# Design review: an antibody Fv against a cold-shock protein

The target was a cold-shock protein from a Phycisphaerae bacterium: MPLGTITRFFKKQGYGYITPDGNDGDYVVVLDEVVSDRLVEFGEGVRVQFEEGDDAMGLRASNVVVLEMPETGLLP

The starting Fv, with each chain numbered sequentially: VH: QVQLVQSGAEVKKPGASVKVSCKASGYMTGIAIFHWVRQAPGQGLEYMGWIVLFLDKTNYAQKFQGRVTMTRDTSISTVYMEVRRLRSDDTAVYYCATEMTYSVVWGQGTLVTVSS VL: DIVMTQSPSSLSASVGDRVTITCRASQNIGNELHWYQHEPGKAPKLLIYAANKLQGGVTSRFSGSGSGTDFTLTISTLQPEDFATYYCLQDYDEIDTFGGGTKVDIK

Predicted complex (target, then binder):
Amino acid sequence: MPLGTITRFFKKQGYGYITPDGNDGDYVVVLDEVVSDRLVEFGEGVRVQFEEGDDAMGLRASNVVVLEMPETGLLP
Amino acid sequence: QVQLVQSGAEVKKPGASVKVSCKASGYMTGIAIFHWVRQAPGQGLEYMGWIVLFLDKTNYAQKFQGRVTMTRDTSISTVYMEVRRLRSDDTAVYYCATEMTYSVVWGQGTLVTVSS
Amino acid sequence: DIVMTQSPSSLSASVGDRVTITCRASQNIGNELHWYQHEPGKAPKLLIYAANKLQGGVTSRFSGSGSGTDFTLTISTLQPEDFATYYCLQDYDEIDTFGGGTKVDIK
């Protein structure tokens, strides 16, 4: 399961993007695919592990697990 | 590189429904959300709502609550927007749009004319 | 829904003029304000995103400023291709809203 970083996340709409380590294209992540319970701290800079998917609508992440929080991250 | 192609123009009578399709094609990465926007003759752009594909989640501007339904068929890269109980002031060009990491892609627009 | 009040609704200007257009949000939206150019018969074109960032491929005659509730689009030296209608759009809330538009016509 590859590692990556959340580069953008839109909490109200429930989707965002994961940039994988190694410069593969960005993956779409939706809240239903996040298996971690800490959604309050799910946002830009969060490190994740995920399963790669590719379908008619492009690259998608599944089974997304939060690995660690940003050291000094502030919640809005 | 991504293109959105919308279904063709439609003429409807008041009280009918219209369903506009928006098909994404090309080399796709990062497509998650579609927006619908309309412009009536002589008027400004009006935001209608959005659909997030893989959450099956929608939200509509207050004006359209109860009359608009957005759906998707991810197997054919297509989203749909339906307006029910059409009125003459629903005559407009309807646009779909999708966000990508650094750009926004728009469909070509679909003219819906509502006349008796 | 957040109300975006755009002004003026129309203006007449000559090639070479400096043009400013304003948007006011009904609540604080941070920098989540974008500017679009729209010509009849074409899809809208993104000019400025996040209040002040120039979209790739857009001429630097366009600039944006502001944060919170008050935002400005500036065209430094109006060119013939800039005669169009301009819209602000907020995406801070769950539902986007456009301003009413500013039509820029040839004087």

Every structure and outcome here reflects a computed prediction rather than a laboratory measurement.

## Heavy-chain I33->F and light-chain E32->D

The variant with heavy-chain I33->F and light-chain E32->D was predicted to bind worse than its parent, the starting design. In CDR-H1, I33 had rested against target Q13 and Y15, while E32 in CDR-L1 had no stable contact. The variant could not be placed reliably. A phenyl ring may have crowded the site, but neither mutation was tested alone.

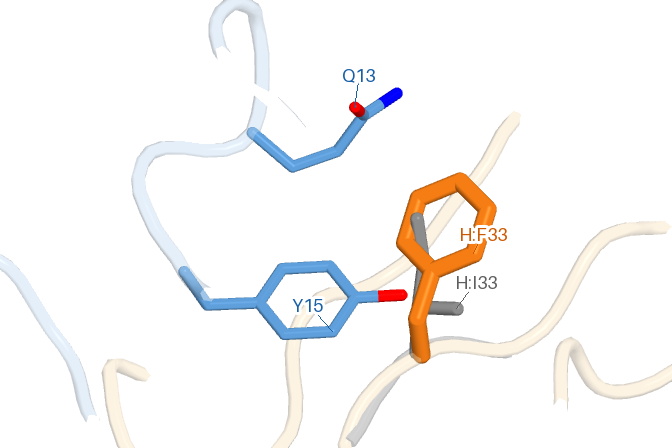
Heavy-chain I33->F beside target Q13 and Y15, with the old side chain gray, the new one orange and target residues blue. These views use one predicted model apiece and draw its polar contacts as dashes; the text goes by what most predictions agree on, which may be fewer bonds.

## Heavy-chain I31->M

Carrying heavy-chain I31->M, the binder underperformed the parent in predicted binding. This CDR-H1 isoleucine had only grazed target V28 and M57. The longer, more flexible methionine yielded no dependable pose, leaving no contacts to explain the loss.

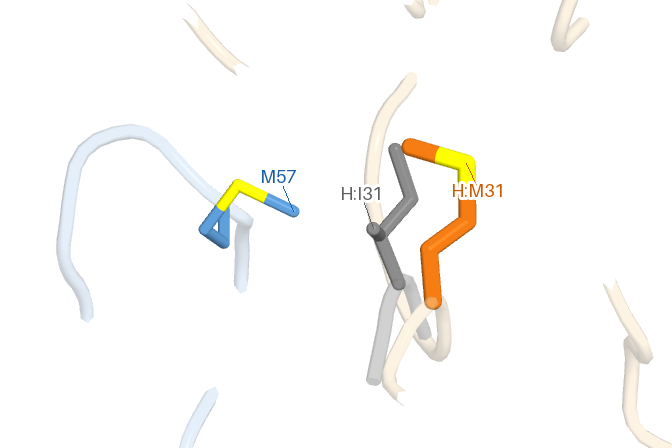
Heavy-chain I31->M near target M57.

## Heavy-chain G30->S

Heavy-chain G30->S left the modelled hold on the target about as it was. The glycine backbone in CDR-H1 had hydrogen-bonded to target Y17. Serine instead bonded to the backbone of target D26 and L59, and heavy-chain I31 gained a backbone bond with target M57. The exchange apparently balanced out, and the parent stayed.

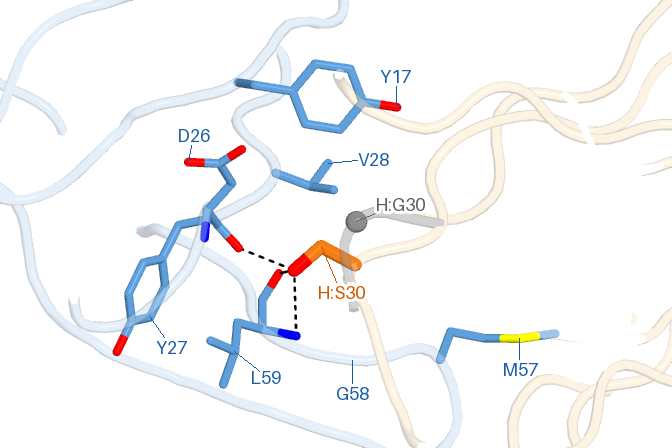
Heavy-chain G30->S with target residues including Y17, D26, M57 and L59.

## Heavy-chain A32->M

The heavy-chain A32->M form was expected to grip the target less tightly. The small CDR-H1 alanine had sat against target Y15 and V28, and methionine left the binding position uncertain. There may have been too little room for a long side chain.

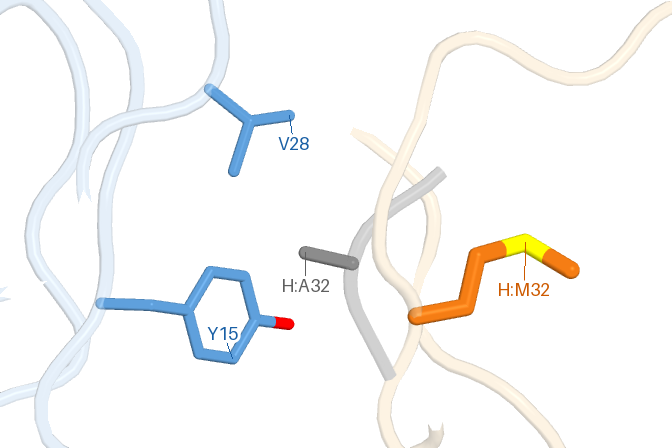
Heavy-chain A32->M beside target Y15 and V28.

## Light-chain Y92->F

The light-chain Y92->F variant was computed to bind about as tightly as the parent and was not kept. The CDR-L3 tyrosine had only brushed target K12, whereas phenylalanine bonded to it through its backbone. Heavy-chain F54 gained contact with target V28, and heavy-chain I33 lost target Q13. The tyrosine hydroxyl seemed dispensable.

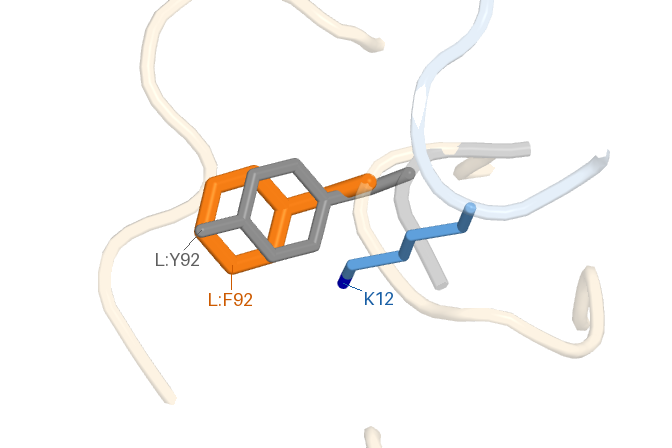
Light-chain Y92->F near target K12.

## Heavy-chain K57->S

Heavy-chain K57->S looked neither better nor worse than the parent in the prediction. The CDR-H2 lysine had hydrogen-bonded to the backbone of target K12, and the shorter serine made no lasting contact. That bond probably contributed little, as is common for flexible, exposed side chains. Lysine stayed.

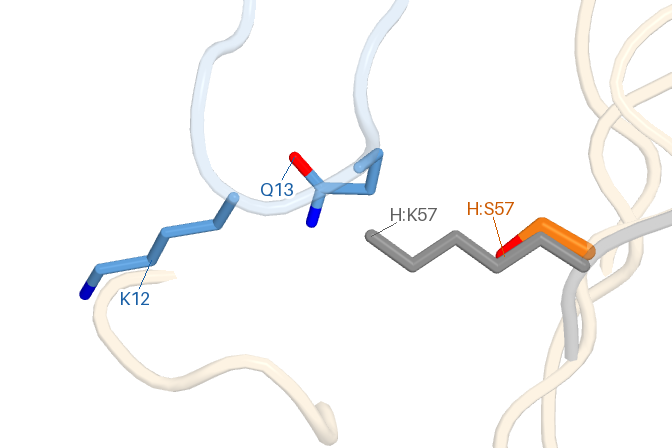
Heavy-chain K57->S near target K12 and Q13.

## Heavy-chain L53->Y

With heavy-chain L53->Y, predicted binding was about the same. Both residues lay against target M57 from CDR-H2. Heavy-chain A24 and I31 also came to pack against that methionine, and heavy-chain F54 reached target V28. The added contacts brought no clear benefit, so the parent remained.

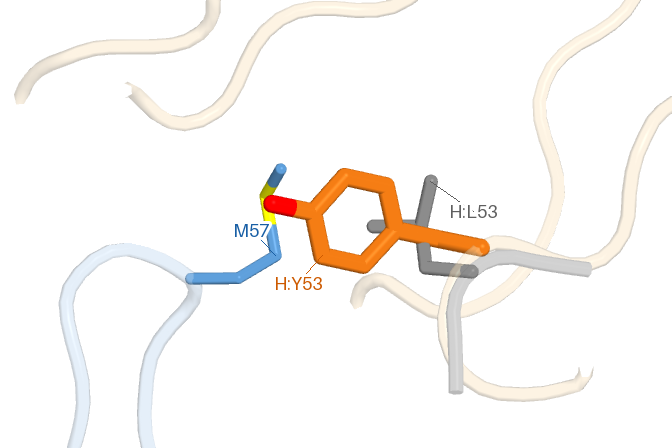
Heavy-chain L53->Y beside target M57.

## Heavy-chain T29->V and light-chain E94->N

The binder carrying heavy-chain T29->V and light-chain E94->N fell short of the parent in predicted binding. T29 in CDR-H1 had touched target L59, and E94 in CDR-L3 had lain against target K12. No reliable pose emerged. Losing a negative charge near the lysine could have hurt, as could losing the threonine hydroxyl, but this step did not separate them.

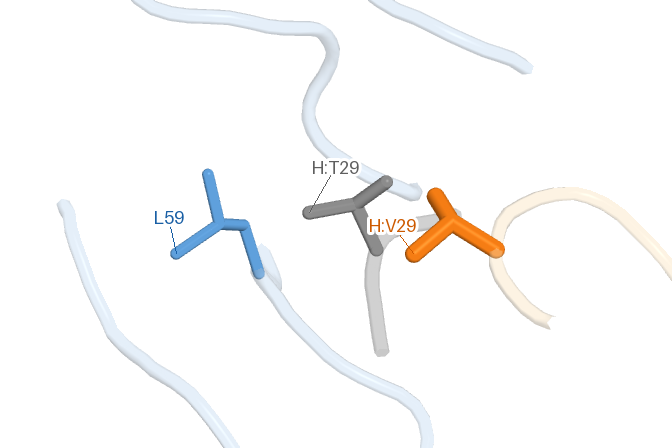
Heavy-chain T29->V near target L59.

## Heavy-chain L53->P

Heavy-chain L53->P tightened the predicted hold, and the variant became the parent. Proline kept leucine's contact with target M57. Heavy-chain I31 gained a backbone bond with that residue, while heavy-chain G30 lost its bond to target Y17. A similar exchange had accompanied G30->S without benefit, so contacts alone did not explain the gain. Proline may have steadied CDR-H2 in a way leucine and tyrosine could not.

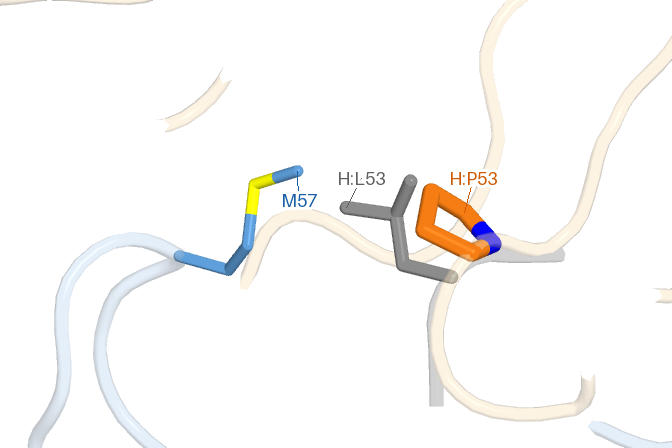
Heavy-chain L53->P beside target M57.

## Heavy-chain F34->I and light-chain Y92->E

The form with heavy-chain F34->I and light-chain Y92->E had a weaker modelled grip. F34 in CDR-H1 had packed against target M57, a contact isoleucine lost, although heavy-chain I31 picked one up. Light-chain position 92 bonded to target K12 through its backbone both before and after, and glutamate formed no salt bridge. The lost aromatic packing was a plausible cause, though neither mutation was isolated.

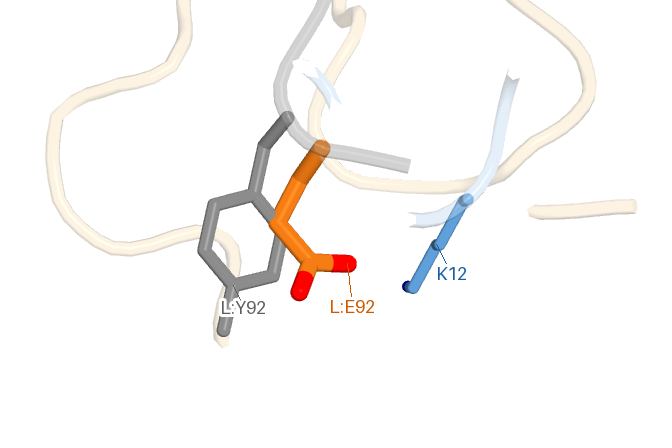
Light-chain Y92->E near target K12.

## Heavy-chain T101->W

The heavy-chain T101->W variant was predicted to bind about as tightly as the parent and was set aside. In CDR-H3, threonine had hydrogen-bonded to target D26 and, through its backbone, to target R8. Tryptophan gave up those bonds and packed against the arginine, apparently an even trade in this pose.

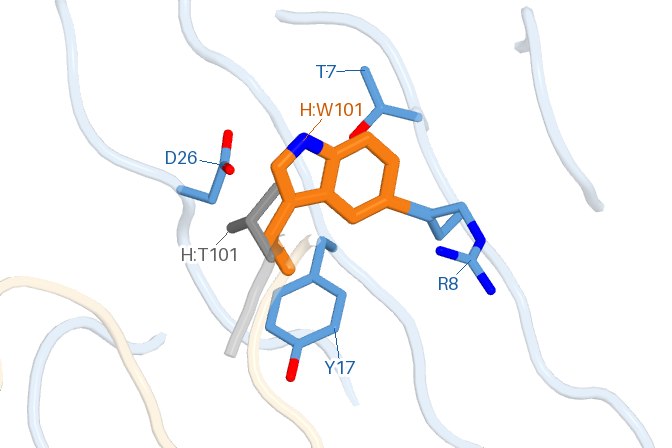
Heavy-chain T101->W with target T7, R8, Y17 and D26.

## Heavy-chain I31->Y

Heavy-chain I31->Y looked like a far better binder in the prediction and became the parent. Isoleucine had offered a backbone bond with target M57. Tyrosine packed among target V28, D55, M57, G58 and R60, hydrogen-bonded to D55, and bonded through its backbone to Y17. A rigid ring with a polar tip probably suited this partly hydrophobic, partly charged patch better than isoleucine or methionine.

The pose also shifted. Heavy-chain A32 left target Y15 and V28, and heavy-chain F54 moved against Y15. Heavy-chain I33 reached target F10 and exchanged its packing on Y15 for a backbone bond. The gain may therefore have come partly from reseating the binder.

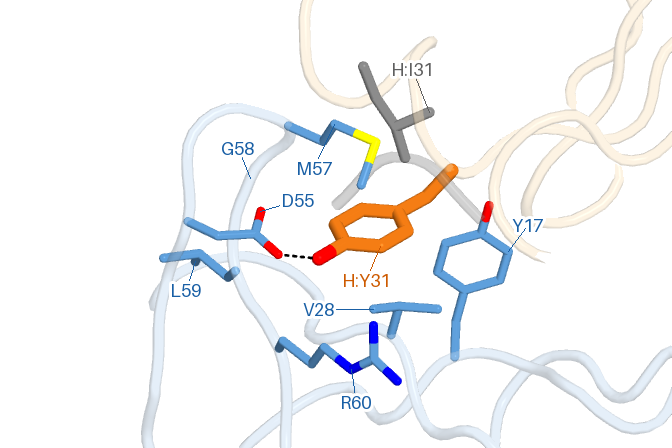
Heavy-chain I31->Y among target residues including Y17, V28, D55, M57 and R60.

## Heavy-chain T101->W and light-chain D93->A

Together, heavy-chain T101->W and light-chain D93->A were predicted to bind better, and both were carried forward. T101 had by now been resting on target R8 and Y17. Tryptophan kept those contacts, spread onto target T7 and D26, and hydrogen-bonded to T7 and, through its backbone, to R8. In CDR-L3, alanine retained aspartate's backbone bond to target K12.

Heavy-chain Y27 and M28 engaged target D26, and heavy-chain Y31 gained a backbone bond to target Y15 while leaving R60. Light-chain D91 lost a salt bridge with target R8. The shifted pose may have suited the broad indole ring, but tryptophan had been tested alone only on an earlier parent, so neither mutation could take the credit.

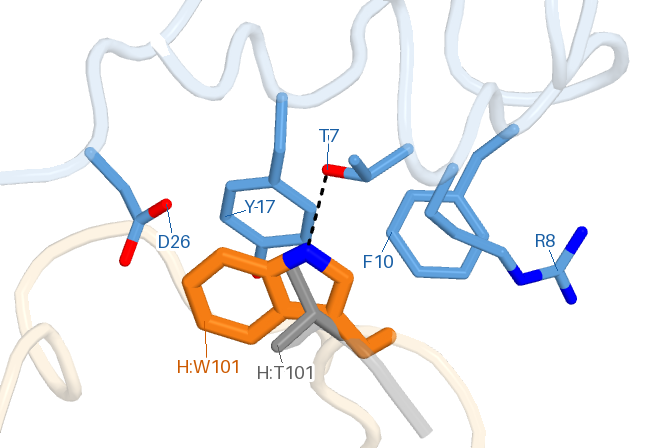
Heavy-chain T101->W with target T7, R8, F10, Y17 and D26.

## Heavy-chain Y31->F and F54->I

With heavy-chain Y31->F and F54->I, the binder fell far below the parent in predicted binding. Lacking the hydroxyl, F31 lost the bonds to target D55 and the G58 backbone and settled against Y15, V28 and R60. In CDR-H2, F54 had covered target Y15, V28, V30, M57 and R60, whereas isoleucine reached only M57. Heavy-chain Y27 also lost its bonds to target D26. Either mutation could have accounted for much of the damage.

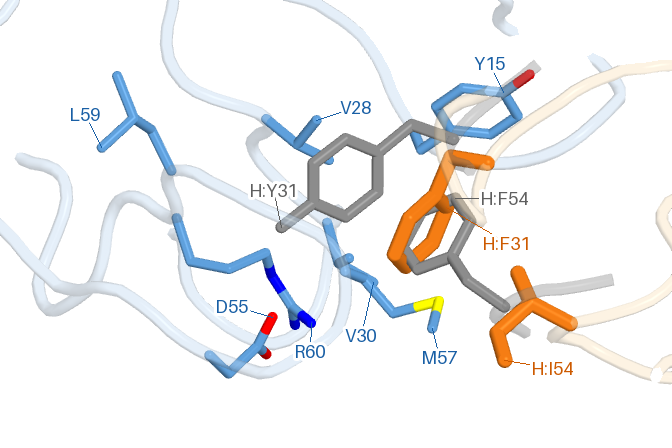
Heavy-chain Y31->F and F54->I with target residues including Y15, V28, V30, D55, M57 and R60.

## Heavy-chain F54->D

Heavy-chain F54->D left the predicted hold far looser. Phenylalanine's broad contact gave way to a complex with no trustworthy pose. A small, charged side chain was probably a poor match for the largely nonpolar surface of target Y15, V28, V30 and M57, even with R60 nearby.

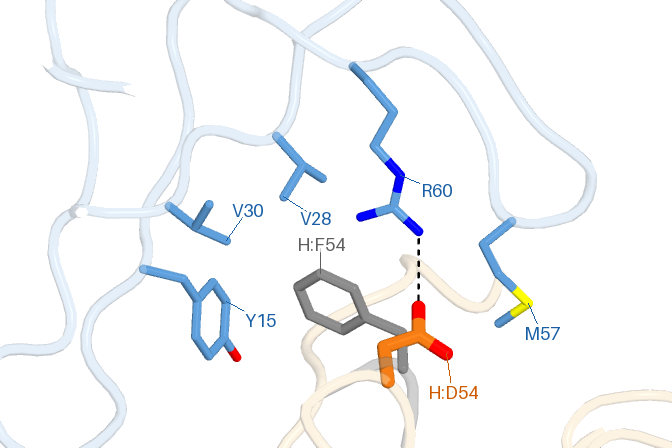
Heavy-chain F54->D with target Y15, V28, V30, M57 and R60.

## Light-chain D96->N

The light-chain D96->N form was expected to grip about as tightly as the parent and was not adopted. The CDR-L3 salt bridge to target K12 became a hydrogen bond, and light-chain D91 formed a salt bridge to the lysine instead. That neighbor probably compensated for the missing charge.

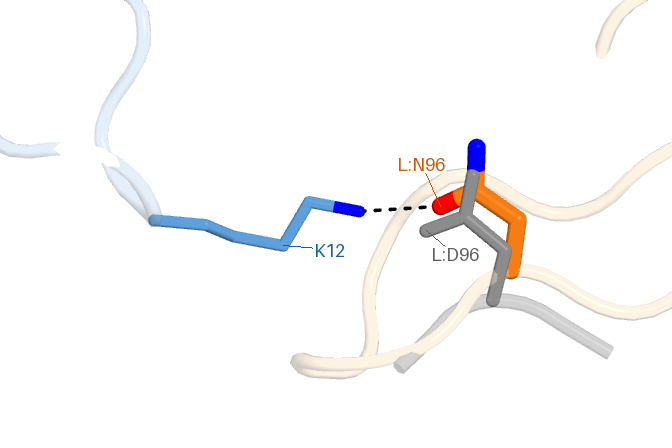
Light-chain D96->N beside target K12.

## Heavy-chain E99->L

The heavy-chain E99->L variant was computed to bind less tightly than the parent. The CDR-H3 glutamate had formed a salt bridge with target R8 while lying against target F10, and leucine kept only the F10 contact. Heavy-chain Y27 and M28 also lost target D26, although heavy-chain Y31 regained target R60. Nonpolar packing apparently could not replace the charge pair.

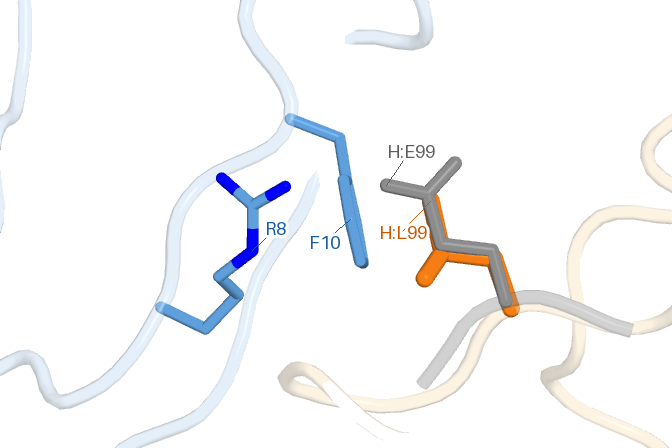
Heavy-chain E99->L beside target R8 and F10.

## Heavy-chain F54->W

Heavy-chain F54->W looked like a worse binder than the parent in the prediction. Tryptophan still covered target Y15, V28, V30 and M57, but R60 passed to heavy-chain Y31. Heavy-chain T29 and G30 gained bonds to the target M57 backbone, while heavy-chain Y27 lost target D26 and heavy-chain M28 lost target Y17. The larger ring may have nudged CDR-H1 out of its preferred seat.

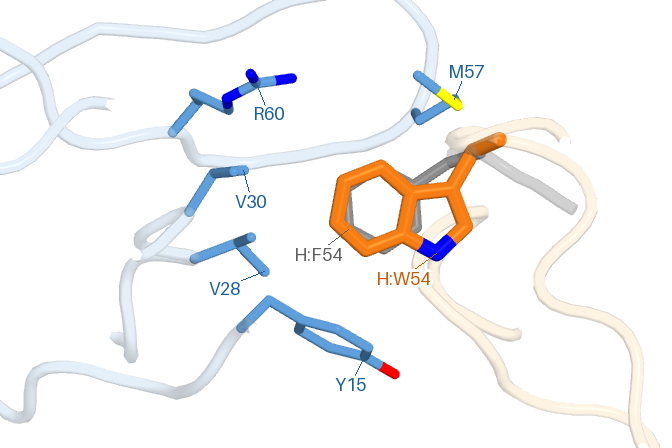
Heavy-chain F54->W with target Y15, V28, V30, M57 and R60.

## The resulting design

The best design carried heavy-chain I31->Y, L53->P and T101->W with light-chain D93->A. It was predicted to bind far better than the starting Fv, with a confidently modelled interface.

Its sequence was: VH: QVQLVQSGAEVKKPGASVKVSCKASGYMTGYAIFHWVRQAPGQGLEYMGWIVPFLDKTNYAQKFQGRVTMTRDTSISTVYMEVRRLRSDDTAVYYCATEMWYSVVWGQGTLVTVSS VL: DIVMTQSPSSLSASVGDRVTITCRASQNIGNELHWYQHEPGKAPKLLIYAANKLQGGVTSRFSGSGSGTDFTLTISTLQPEDFATYYCLQDYAEIDTFGGGTKVDIK

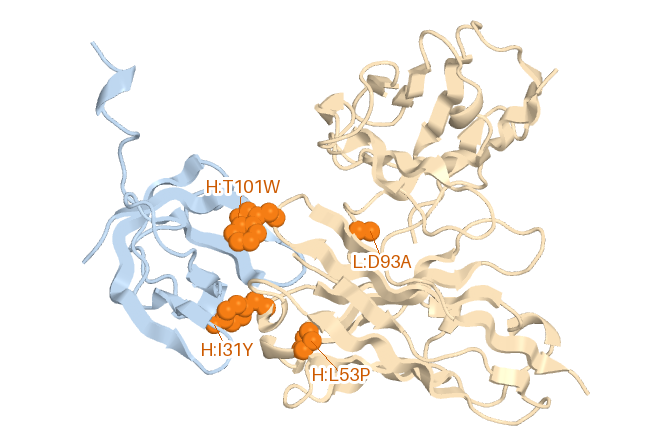
The whole final complex, with the target pale blue, the binder pale orange and side chains that differ from the start as orange spheres.

## What the predictions favored on this target

The predictions favored aromatic side chains of the right size on the target's strand surface. Heavy-chain 31 did best as tyrosine, packing against target V28 and M57 and bonding to D55 and G58. Heavy-chain 54 did best as phenylalanine over target Y15, V28, V30, M57 and R60, with proline preceding it at 53. Heavy-chain I33 covered target F10, Q13 and Y15.

Around target R8, the predictions favored an acidic residue at heavy-chain 99. Tryptophan at heavy-chain 101 fitted alongside, though its benefit appeared only in the shifted pose and together with light-chain D93->A. Heavy-chain Y27 bonded to target D26, a link lost in several variants predicted to be weaker. Target K12 was held by CDR-L3 backbone bonds and an aspartate, and single mutations at light-chain 92 and 96 were tolerated.

The clearest things to avoid were aspartate or tryptophan at heavy-chain 54, leucine at heavy-chain 99, and the pairing of heavy-chain Y31->F with F54->I. Methionine at heavy-chain 31 or 32 was also disfavored, although both were tested only on the starting design.